Q: Suppose a small protein has to grip a surface that is mostly greasy, where a strand with free backbone groups lies beside a helix carrying a tryptophan, and there is little charge to hold on to. What does that ask of the binder? The target is a bacterial FGGY family carbohydrate kinase, possibly one domain of it, and the binder is a 71-residue miniprotein.
Target sequence: MSNYILSLDQGTTSSRAIVFDKQGTIISIAQKEFSQLFPQPGWVEHDANEIWSTQIGVAAEAITKAGLSVKNIAAIGIT
Starting binder sequence: GLEIYSVRQSVEKVGDSYIFRFPLETNEGDIEVIFPFPVDEDDDFDEEEIEELAEWYKDPAVELLRALAAQ

Predicted structure:
Amino acid sequence: MSNYILSLDQGTTSSRAIVFDKQGTIISIAQKEFSQLFPQPGWVEHDANEIWSTQIGVAAEAITKAGLSVKNIAAIGIT
Amino acid sequence: GLEIYSVRQSVEKVGDSYIFRFPLETNEGDIEVIFPFPVDEDDDFDEEEIEELAEWYKDPAVELLRALAAQ
């Protein structure tokens, strides 16, 4: 039965995923920083493909660390 | 593999954000993808405009679930 929530938090320098149970208890967390490109002063530049794959990767890692699979996730919130 | 039978869309304003919800019926169960969209006091979206904006998130919601299922 699907009873868990996956929260995806996409920051400017890292991606984070958190699995919660329905009571709001954190079950697992995964996070990873991106490679950063600074080609000009005052700019932070990231490869869009790296951002996407990092977010998917930490999401999958959080689910696996919780001992779950995608069928156990009732909702995915993106922040 | 993952099969998606339907994708629904709704928008609700909660405080200073619109909440875009995409309930998906799939062969792996029902899963909802949710995007909060913050607005400030200068934003003046009518009902049609906010629904059209939410629709742009539909394909991203589907692609997110497909990518997770492929892991």

A: It asks for two things at once. Backbone N–H and C=O groups on the target's strand lose their water when covered, so something must hydrogen-bond to them. The nonpolar side chains around them need nonpolar partners of fitting size. The starting binder answers with two elements. Its strand 4, residues 31 to 36, lies along the target's Ala74, Ile76 and Ile78, with the backbones of Glu32 and Ile34 making the hydrogen bonds. Its helix 1 sets Leu64, Ala67 and Leu68 against the target's Trp52, Ile56 and Ala59, with Leu64 also reaching Leu8 and Ile78. All of this, shapes and binding changes alike, is a computer model's prediction and not an observation.

Q: Take Glu32→Arg + Leu68→Ala first. Glu32, on the strand, pairs through its backbone with the target's Ala74 and Ile76, while Leu68, on the helix, rests against the target's Ala59. What happens?

A: The pair is strongly disfavored by the calculation, and the working design stays as it was. The model no longer places either residue reliably against the target, so there are no new contacts to read. Trimming Leu68 removes nonpolar surface from a nonpolar patch, which may contribute, but the two replacements can't be separated.

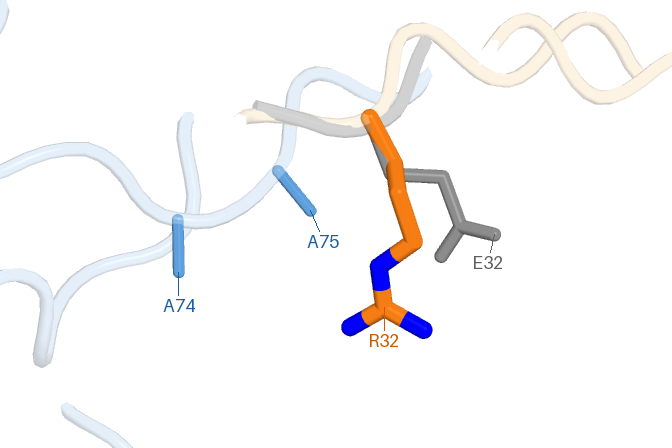
Close-up of the binder's Glu32→Arg, with the old side chain in gray, the new one in orange and the target's Ala74 and Ala75 in blue. Here and below, any dashes link polar atoms that lie close in one sampled model; some don't hold up in repeat predictions, and the text doesn't count them.

Q: Next comes Phe35→Ser + Leu64→Phe + Ala67→Ile. Phe35 is a strand residue lying on the target's Ile78. On the helix, Leu64 touches the target's Leu8, Trp52 and Ile78, and Ala67 touches its Trp52 and Ile56.

A: The calculation finds this round unfavorable, so nothing is carried forward. Phe64 actually meets more of the target's helix, adding Gln55, Ile56 and Ala59 but giving up Ile78, and Ile67 keeps both of Ala67's contacts. Ser35, though, is left with only a slight touch on Ile78. A small polar side chain is a poor substitute for an aromatic ring there, which is the likeliest weak point, though the round doesn't isolate it.

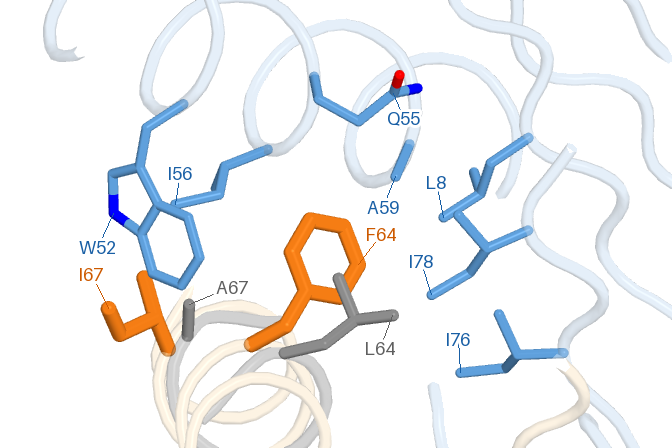
Close-up of the binder's Leu64→Phe and Ala67→Ile, with the target's Leu8, Trp52, Gln55, Ile56, Ala59, Ile76 and Ile78.

Q: Now two neighbors on the strand: Ile31→Gly + Val33→Ile. Both old side chains lie against the target's Ile76.

A: This is predicted to be very harmful, and the working design is unchanged. Ile33 still covers Ile76, but Gly31 has no side chain to do so and only grazes Ala74. The lost nonpolar contact at 31 is the probable reason, with the caveat that both positions changed together.

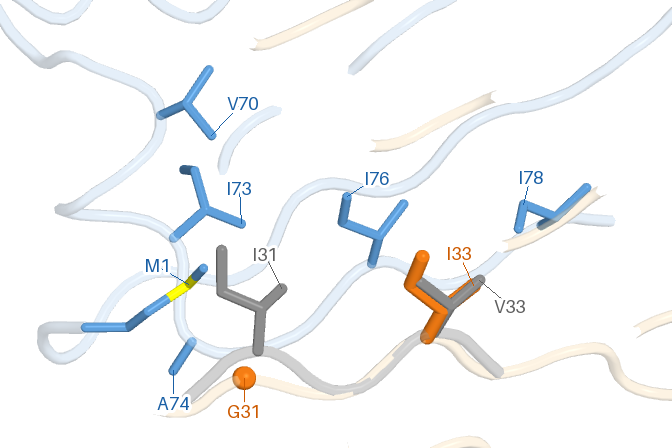
Close-up of the binder's Ile31→Gly and Val33→Ile, with the target's Met1, Val70, Ile73, Ala74, Ile76 and Ile78.

Q: What about Glu32→Asp + Val33→Met? Glu32 offers its backbone to the target's Ala74 and Ile76, and Val33 again covers Ile76.

A: The pair is computed to be neutral, so the working design stands. Asp32 keeps both backbone hydrogen bonds and also touches the target's Ala75, while Met33 still covers Ile76. One acid replaces another and one nonpolar side chain replaces another, so the character of the contact surface hardly changes.

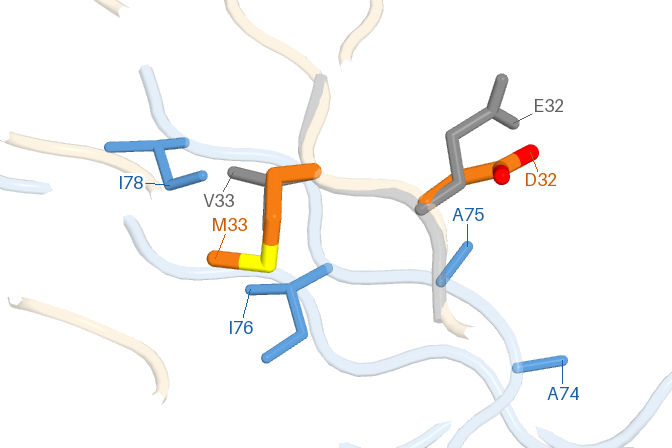
Close-up of the binder's Glu32→Asp and Val33→Met, with the target's Ala74, Ala75, Ile76 and Ile78.

Q: Position 32 comes up again in Glu32→Ile + Glu63→Asn + Ala67→Arg. Glu32 makes the same backbone pairing, Glu63 on the helix only brushes the target's Trp52, and Ala67 sits on its Trp52 and Ile56.

A: The calculation disfavors the combination, and none of it is kept. Ile32 preserves the backbone hydrogen bonds and Arg67 still touches Trp52 and Ile56, while Asn63 loses its faint contact. A charged side chain at 67, facing a greasy patch, is one plausible cost, but the contacts don't settle which replacement matters.

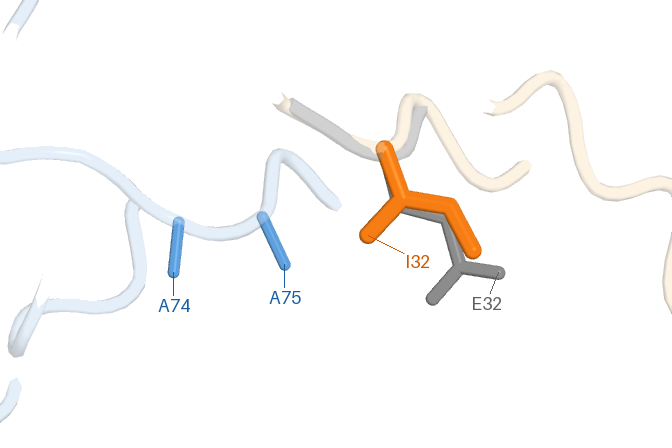
Close-up of the binder's Glu32→Ile, with the target's Ala74 and Ala75.

Q: Then Phe35→Tyr + Pro36→Ile + Trp56→Leu. Phe35 lies on the target's Ile78, Pro36 at the end of the strand just grazes Ile78, and Trp56 on the helix has no steady contact with the target.

A: This round is computed to be favorable, and all three replacements enter the working design. Tyr35 keeps its place on Ile78. Ile36 now hydrogen-bonds through its backbone to Ile78 and covers the target's Thr79, while Leu56 remains clear of the target. Proline has no backbone N–H to offer, so its removal may let the strand pair further along. That is an inference, since three changes share the gain.

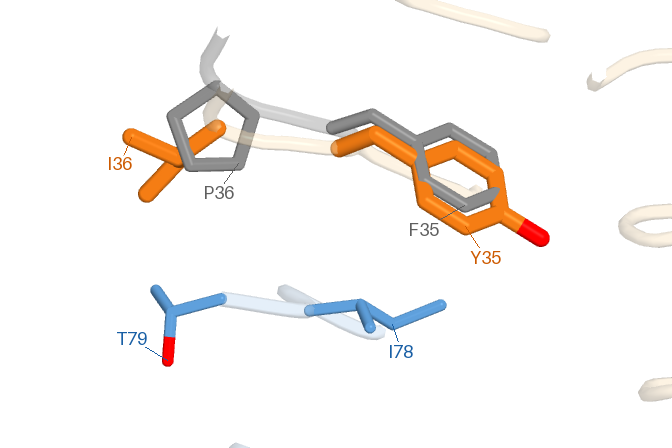
Close-up of the binder's Pro36→Ile and Phe35→Tyr, with the target's Ile78 and Thr79.

Q: On that new working design, try Leu64→Ala + Gln71→Arg. Leu64 now touches the target's Leu8 and Ile78, and Gln71, at the tail end of the chain, lies on its Ile56 and Ala60.

A: The prediction is strongly harmful, so both are dropped. Arg71 holds the same two contacts as Gln71, whereas Ala64 gives up Leu8 and Ile78 and touches only Trp52. The shorter side chain probably leaves nonpolar surface uncovered between the target's helix and strands, though the round is still a joint one.

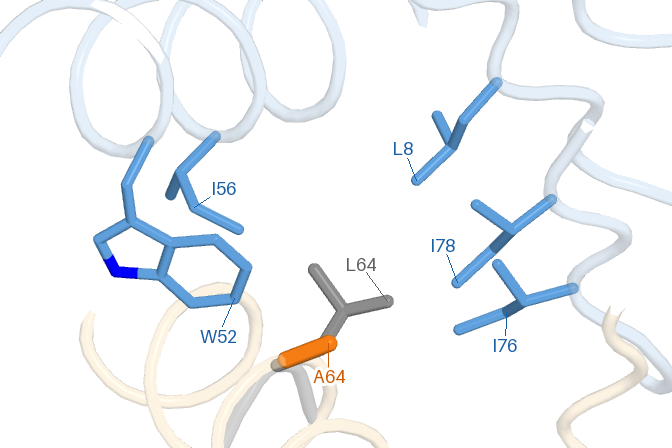
Close-up of the binder's Leu64→Ala, with the target's Leu8, Trp52, Ile56, Ile76 and Ile78.

Q: Here is a single replacement away from the interface: Pro23→Phe, on strand 3, where the proline has no steady contact with the target.

A: It is predicted to be harmless, neither gaining nor losing, and the working design keeps its proline. Phe23 doesn't reach the target either, which fits the lack of any effect.

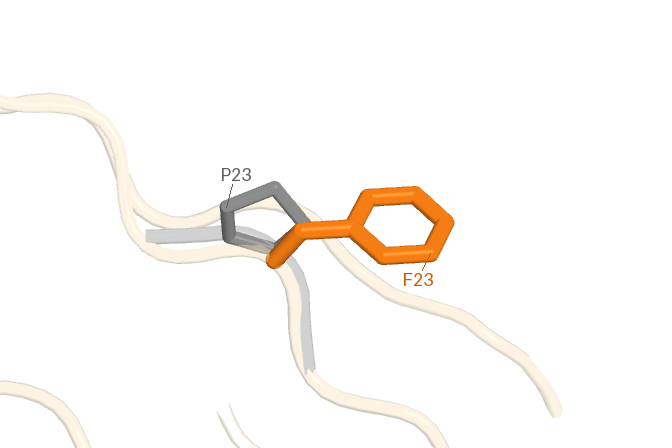
Close-up of the binder's Pro23→Phe, where no target residue is close enough to be drawn.

Q: And Lys58→Arg, on the helix? The lysine also has no steady contact with the target.

A: Again the calculation sees no real difference, and lysine stays. Arg58 makes no steady contact, and the positive charge is the same as before.

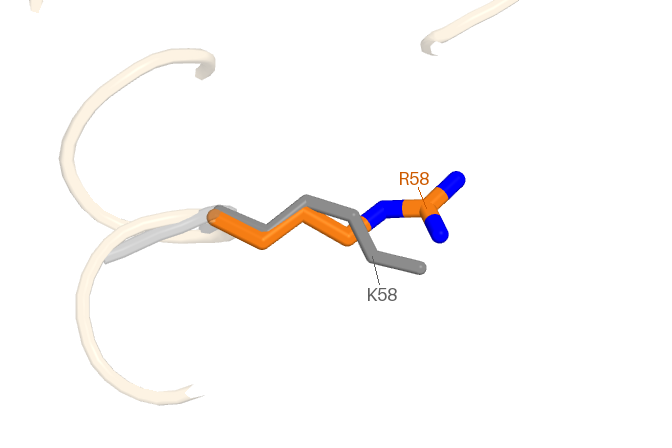
Close-up of the binder's Lys58→Arg, where no target residue is close enough to be drawn.

Q: Consider Leu24→Phe + Pro60→Arg. Leu24, on strand 3, has no steady contact with the target, and Pro60, on the helix, barely meets its Trp52.

A: The pair is favored by the calculation and joins the working design. Phe24 still doesn't contact the target, but Arg60 lies against Trp52. Elsewhere, Glu63 gains a hydrogen bond to Trp52, while Leu64 loses Leu8 and Ile78. A long side chain can cover more of the tryptophan than proline does, which may help, though Phe24 could also contribute from within the binder.

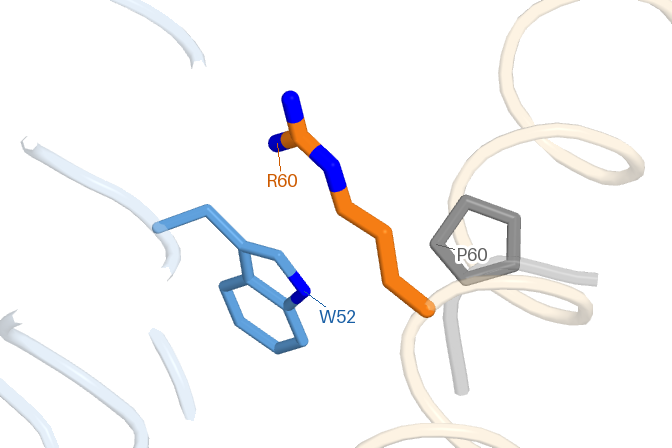
Close-up of the binder's Pro60→Arg, with the target's Trp52.

Q: Does the charge at that spot matter? Arg60→Glu reverses it, starting from an arginine that rests on the target's Trp52.

A: It is computed to be neutral, so Arg60 remains. Glu60 also lies on Trp52. With opposite charges ranking about level, positive charge seems not to be essential here; contact with the tryptophan is what the two share.

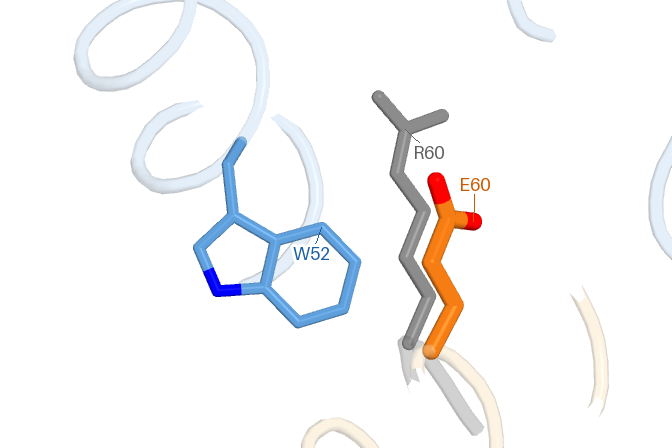
Close-up of the binder's Arg60→Glu, with the target's Trp52.

Q: Now Glu32→Phe + Gln71→Phe. Glu32 still pairs by its backbone with the target's Ala74 and Ile76. Gln71 by this stage covers Ala60, and its side chain hydrogen-bonds to Ala60's backbone and to Thr64.

A: The calculation calls this unfavorable, and the working design is untouched. Phe32 keeps the backbone pairing and adds contact with Ala75. Phe71 still covers Ala60 but, having no polar group in its side chain, loses both hydrogen bonds. That loss is a reasonable suspect, not a proven one, because position 32 changed too.

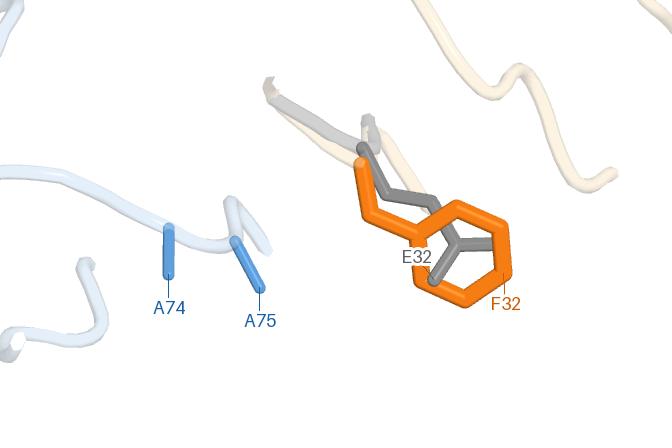
Close-up of the binder's Glu32→Phe, with the target's Ala74 and Ala75.

Q: Two more helix positions: Leu65→Gln + Ala69→Ile. Leu65 barely touches the target's Val70 and Ile76, and Ala69 barely touches Val70.

A: Together they are predicted to be harmless, with no gain to carry forward. Gln65 loses its marginal contact, while Ile69 settles on Val70. One nonpolar contact grows as another fades, so the two may offset each other.

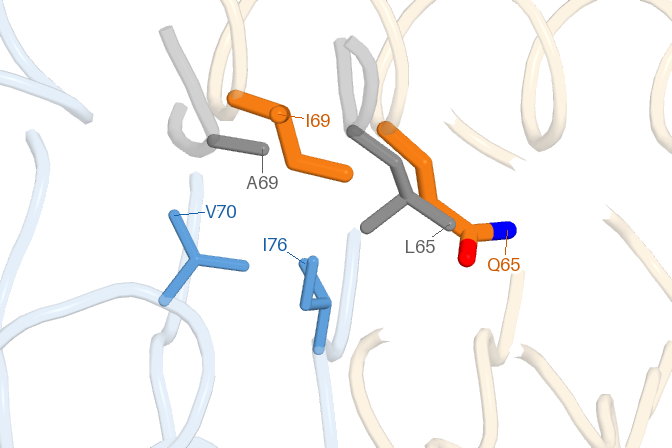
Close-up of the binder's Ala69→Ile and Leu65→Gln, with the target's Val70 and Ile76.

Q: What of Gly1→Ser + Val62→Ile + Glu63→Gln? Gly1 and Val62 have no steady contact with the target. Glu63 hydrogen-bonds to the target's Trp52 and also lies on Trp52 and Ile56.

A: No meaningful change is predicted, and the working design stays put. Gln63 makes the same contacts as Glu63, and the other two still make none. The negative charge at 63 therefore looks dispensable when a similar polar side chain takes its place.

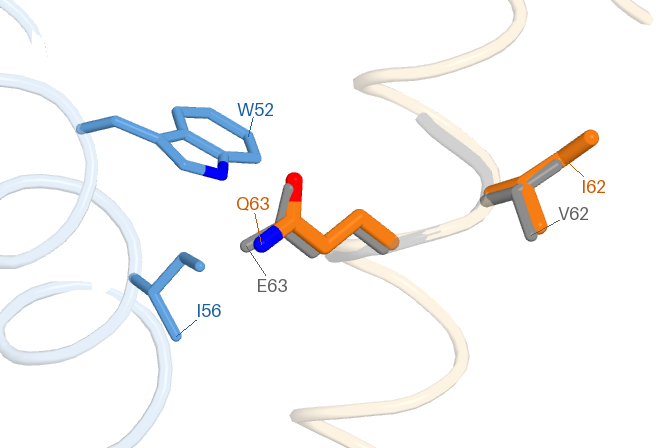
Close-up of the binder's Glu63→Gln and Val62→Ile, with the target's Trp52 and Ile56.

Q: Position 31 returns with a gentler change, Ile31→Leu. The isoleucine covers the target's Ile76.

A: This one is computed to be neutral, so isoleucine is retained. Leu31 covers Ile76 and also touches Ala74. The two side chains are equally greasy and similar in size, which would explain why they rank alike.

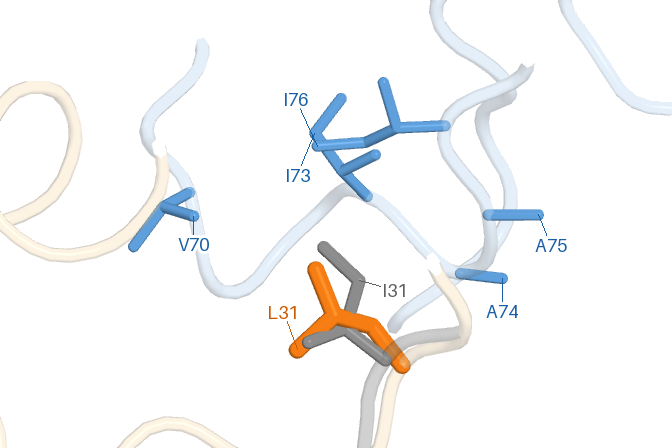
Close-up of the binder's Ile31→Leu, with the target's Val70, Ile73, Ala74, Ala75 and Ile76.

Q: Position 35 returns as well, with Tyr35→Phe alone. The tyrosine lies on the target's Ile78.

A: The single replacement is predicted to be helpful, and phenylalanine goes back into the working design. Phe35 covers Ile78 and now Trp52 too, even though Glu63 loses its hydrogen bond to Trp52. Tyrosine's extra hydroxyl is polar, so the plain ring probably suits this nonpolar pocket better. The earlier gain in the round that brought in Tyr35 is thus unlikely to have come from the tyrosine.

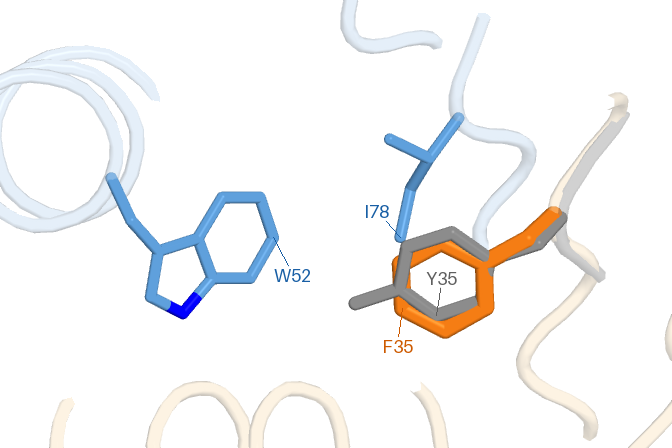
Close-up of the binder's Tyr35→Phe, with the target's Trp52 and Ile78.

Q: Then Glu28→Leu + Ile34→Arg. Glu28, in the loop before strand 4, touches the target's Val70 and forms a salt bridge with its Lys71. Ile34 pairs through its backbone with the target's Ile76 and Ile78.

A: The calculation rates the result about level, and neither replacement is adopted. Leu28 loses the salt bridge and only skims Val70 and Lys71. Arg34 keeps both backbone hydrogen bonds, which don't depend on the side chain's identity, and that may be why so large a change is tolerated.

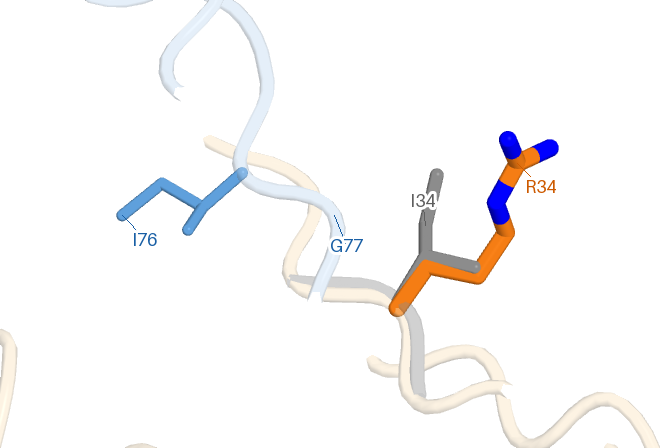
Close-up of the binder's Ile34→Arg, with the target's Ile76 and Gly77.

Q: And Gly1→Ser + Glu28→Ala + Glu49→Arg? Glu28 has the contacts just described, while Gly1 and Glu49, at the start of the helix, have no steady contact with the target.

A: This too is predicted to be harmless, and the working design is kept. Ala28 still touches Lys71 but can't form a salt bridge, and Ser1 and Arg49 stay clear of the target. The salt bridge sits at the edge of the interface, where water can compete for the charges, so it may add little.

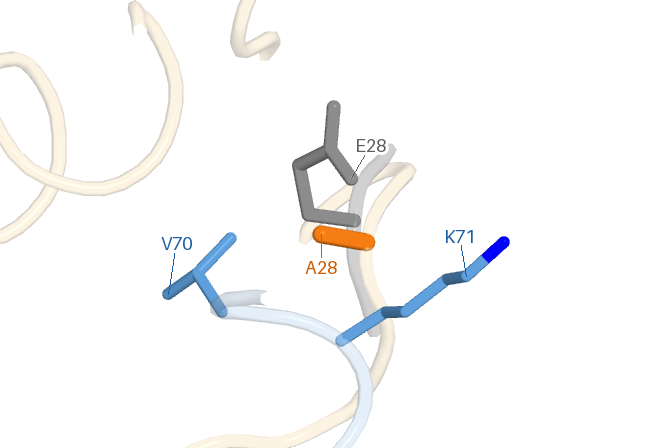
Close-up of the binder's Glu28→Ala, with the target's Val70 and Lys71.

Q: That was the final round. Where does the working design end up?

A: It is the one completed by Tyr35→Phe, and it is predicted to be far better than the start. Four replacements separate the two: Leu24→Phe, Pro36→Ile, Trp56→Leu and Pro60→Arg.
Final binder sequence: GLEIYSVRQSVEKVGDSYIFRFPFETNEGDIEVIFIFPVDEDDDFDEEEIEELAELYKDRAVELLRALAAQ

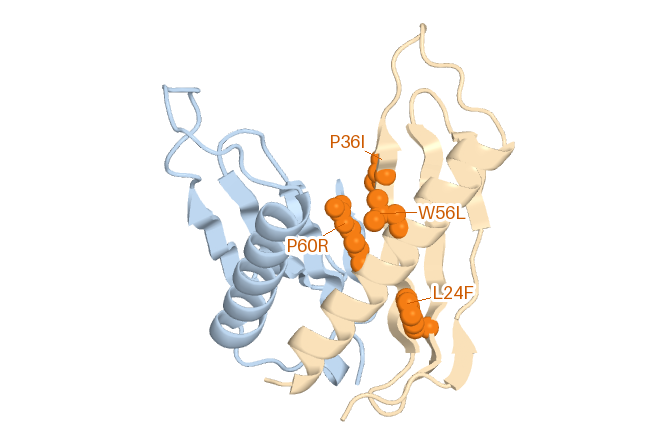
The whole final complex, with the target in pale blue, the binder in pale orange and the side chains that differ from the start as orange spheres.

Q: So what does this target want from a binder?

A: The predictions favor a strand that pairs by backbone with the target's Ala74, Ile76 and Ile78, through binder positions 32, 34 and 36. Proline is best avoided at 36, though that lesson comes from a joint round. Position 31 wants a branched, greasy side chain: isoleucine and leucine rank alike, and glycine appeared only in a badly losing pair. Position 35 wants phenylalanine. It beats tyrosine in a direct comparison, and serine featured in a losing round.

On the helix, position 64 seems to need a full-sized nonpolar side chain, and leucine is the safest choice seen. Leucine at 68 lies on the target's Ala59, Ala60, Ile63 and Val70, and its one trimming came in a heavily losing pair. Position 60 favors a side chain long enough to lie on Trp52, of either charge. Gln71 is worth keeping for its hydrogen bonds to Ala60's backbone and Thr64, though arginine and phenylalanine there were tested only alongside other changes.

Position 32 is less settled. Aspartate was tolerated, while arginine, isoleucine and phenylalanine all came in losing combinations, so an acid is the cautious choice. The salt bridge from Glu28 to Lys71 looks optional. The main things to avoid are losing greasy contact at the center and spending effort on charge at the rim.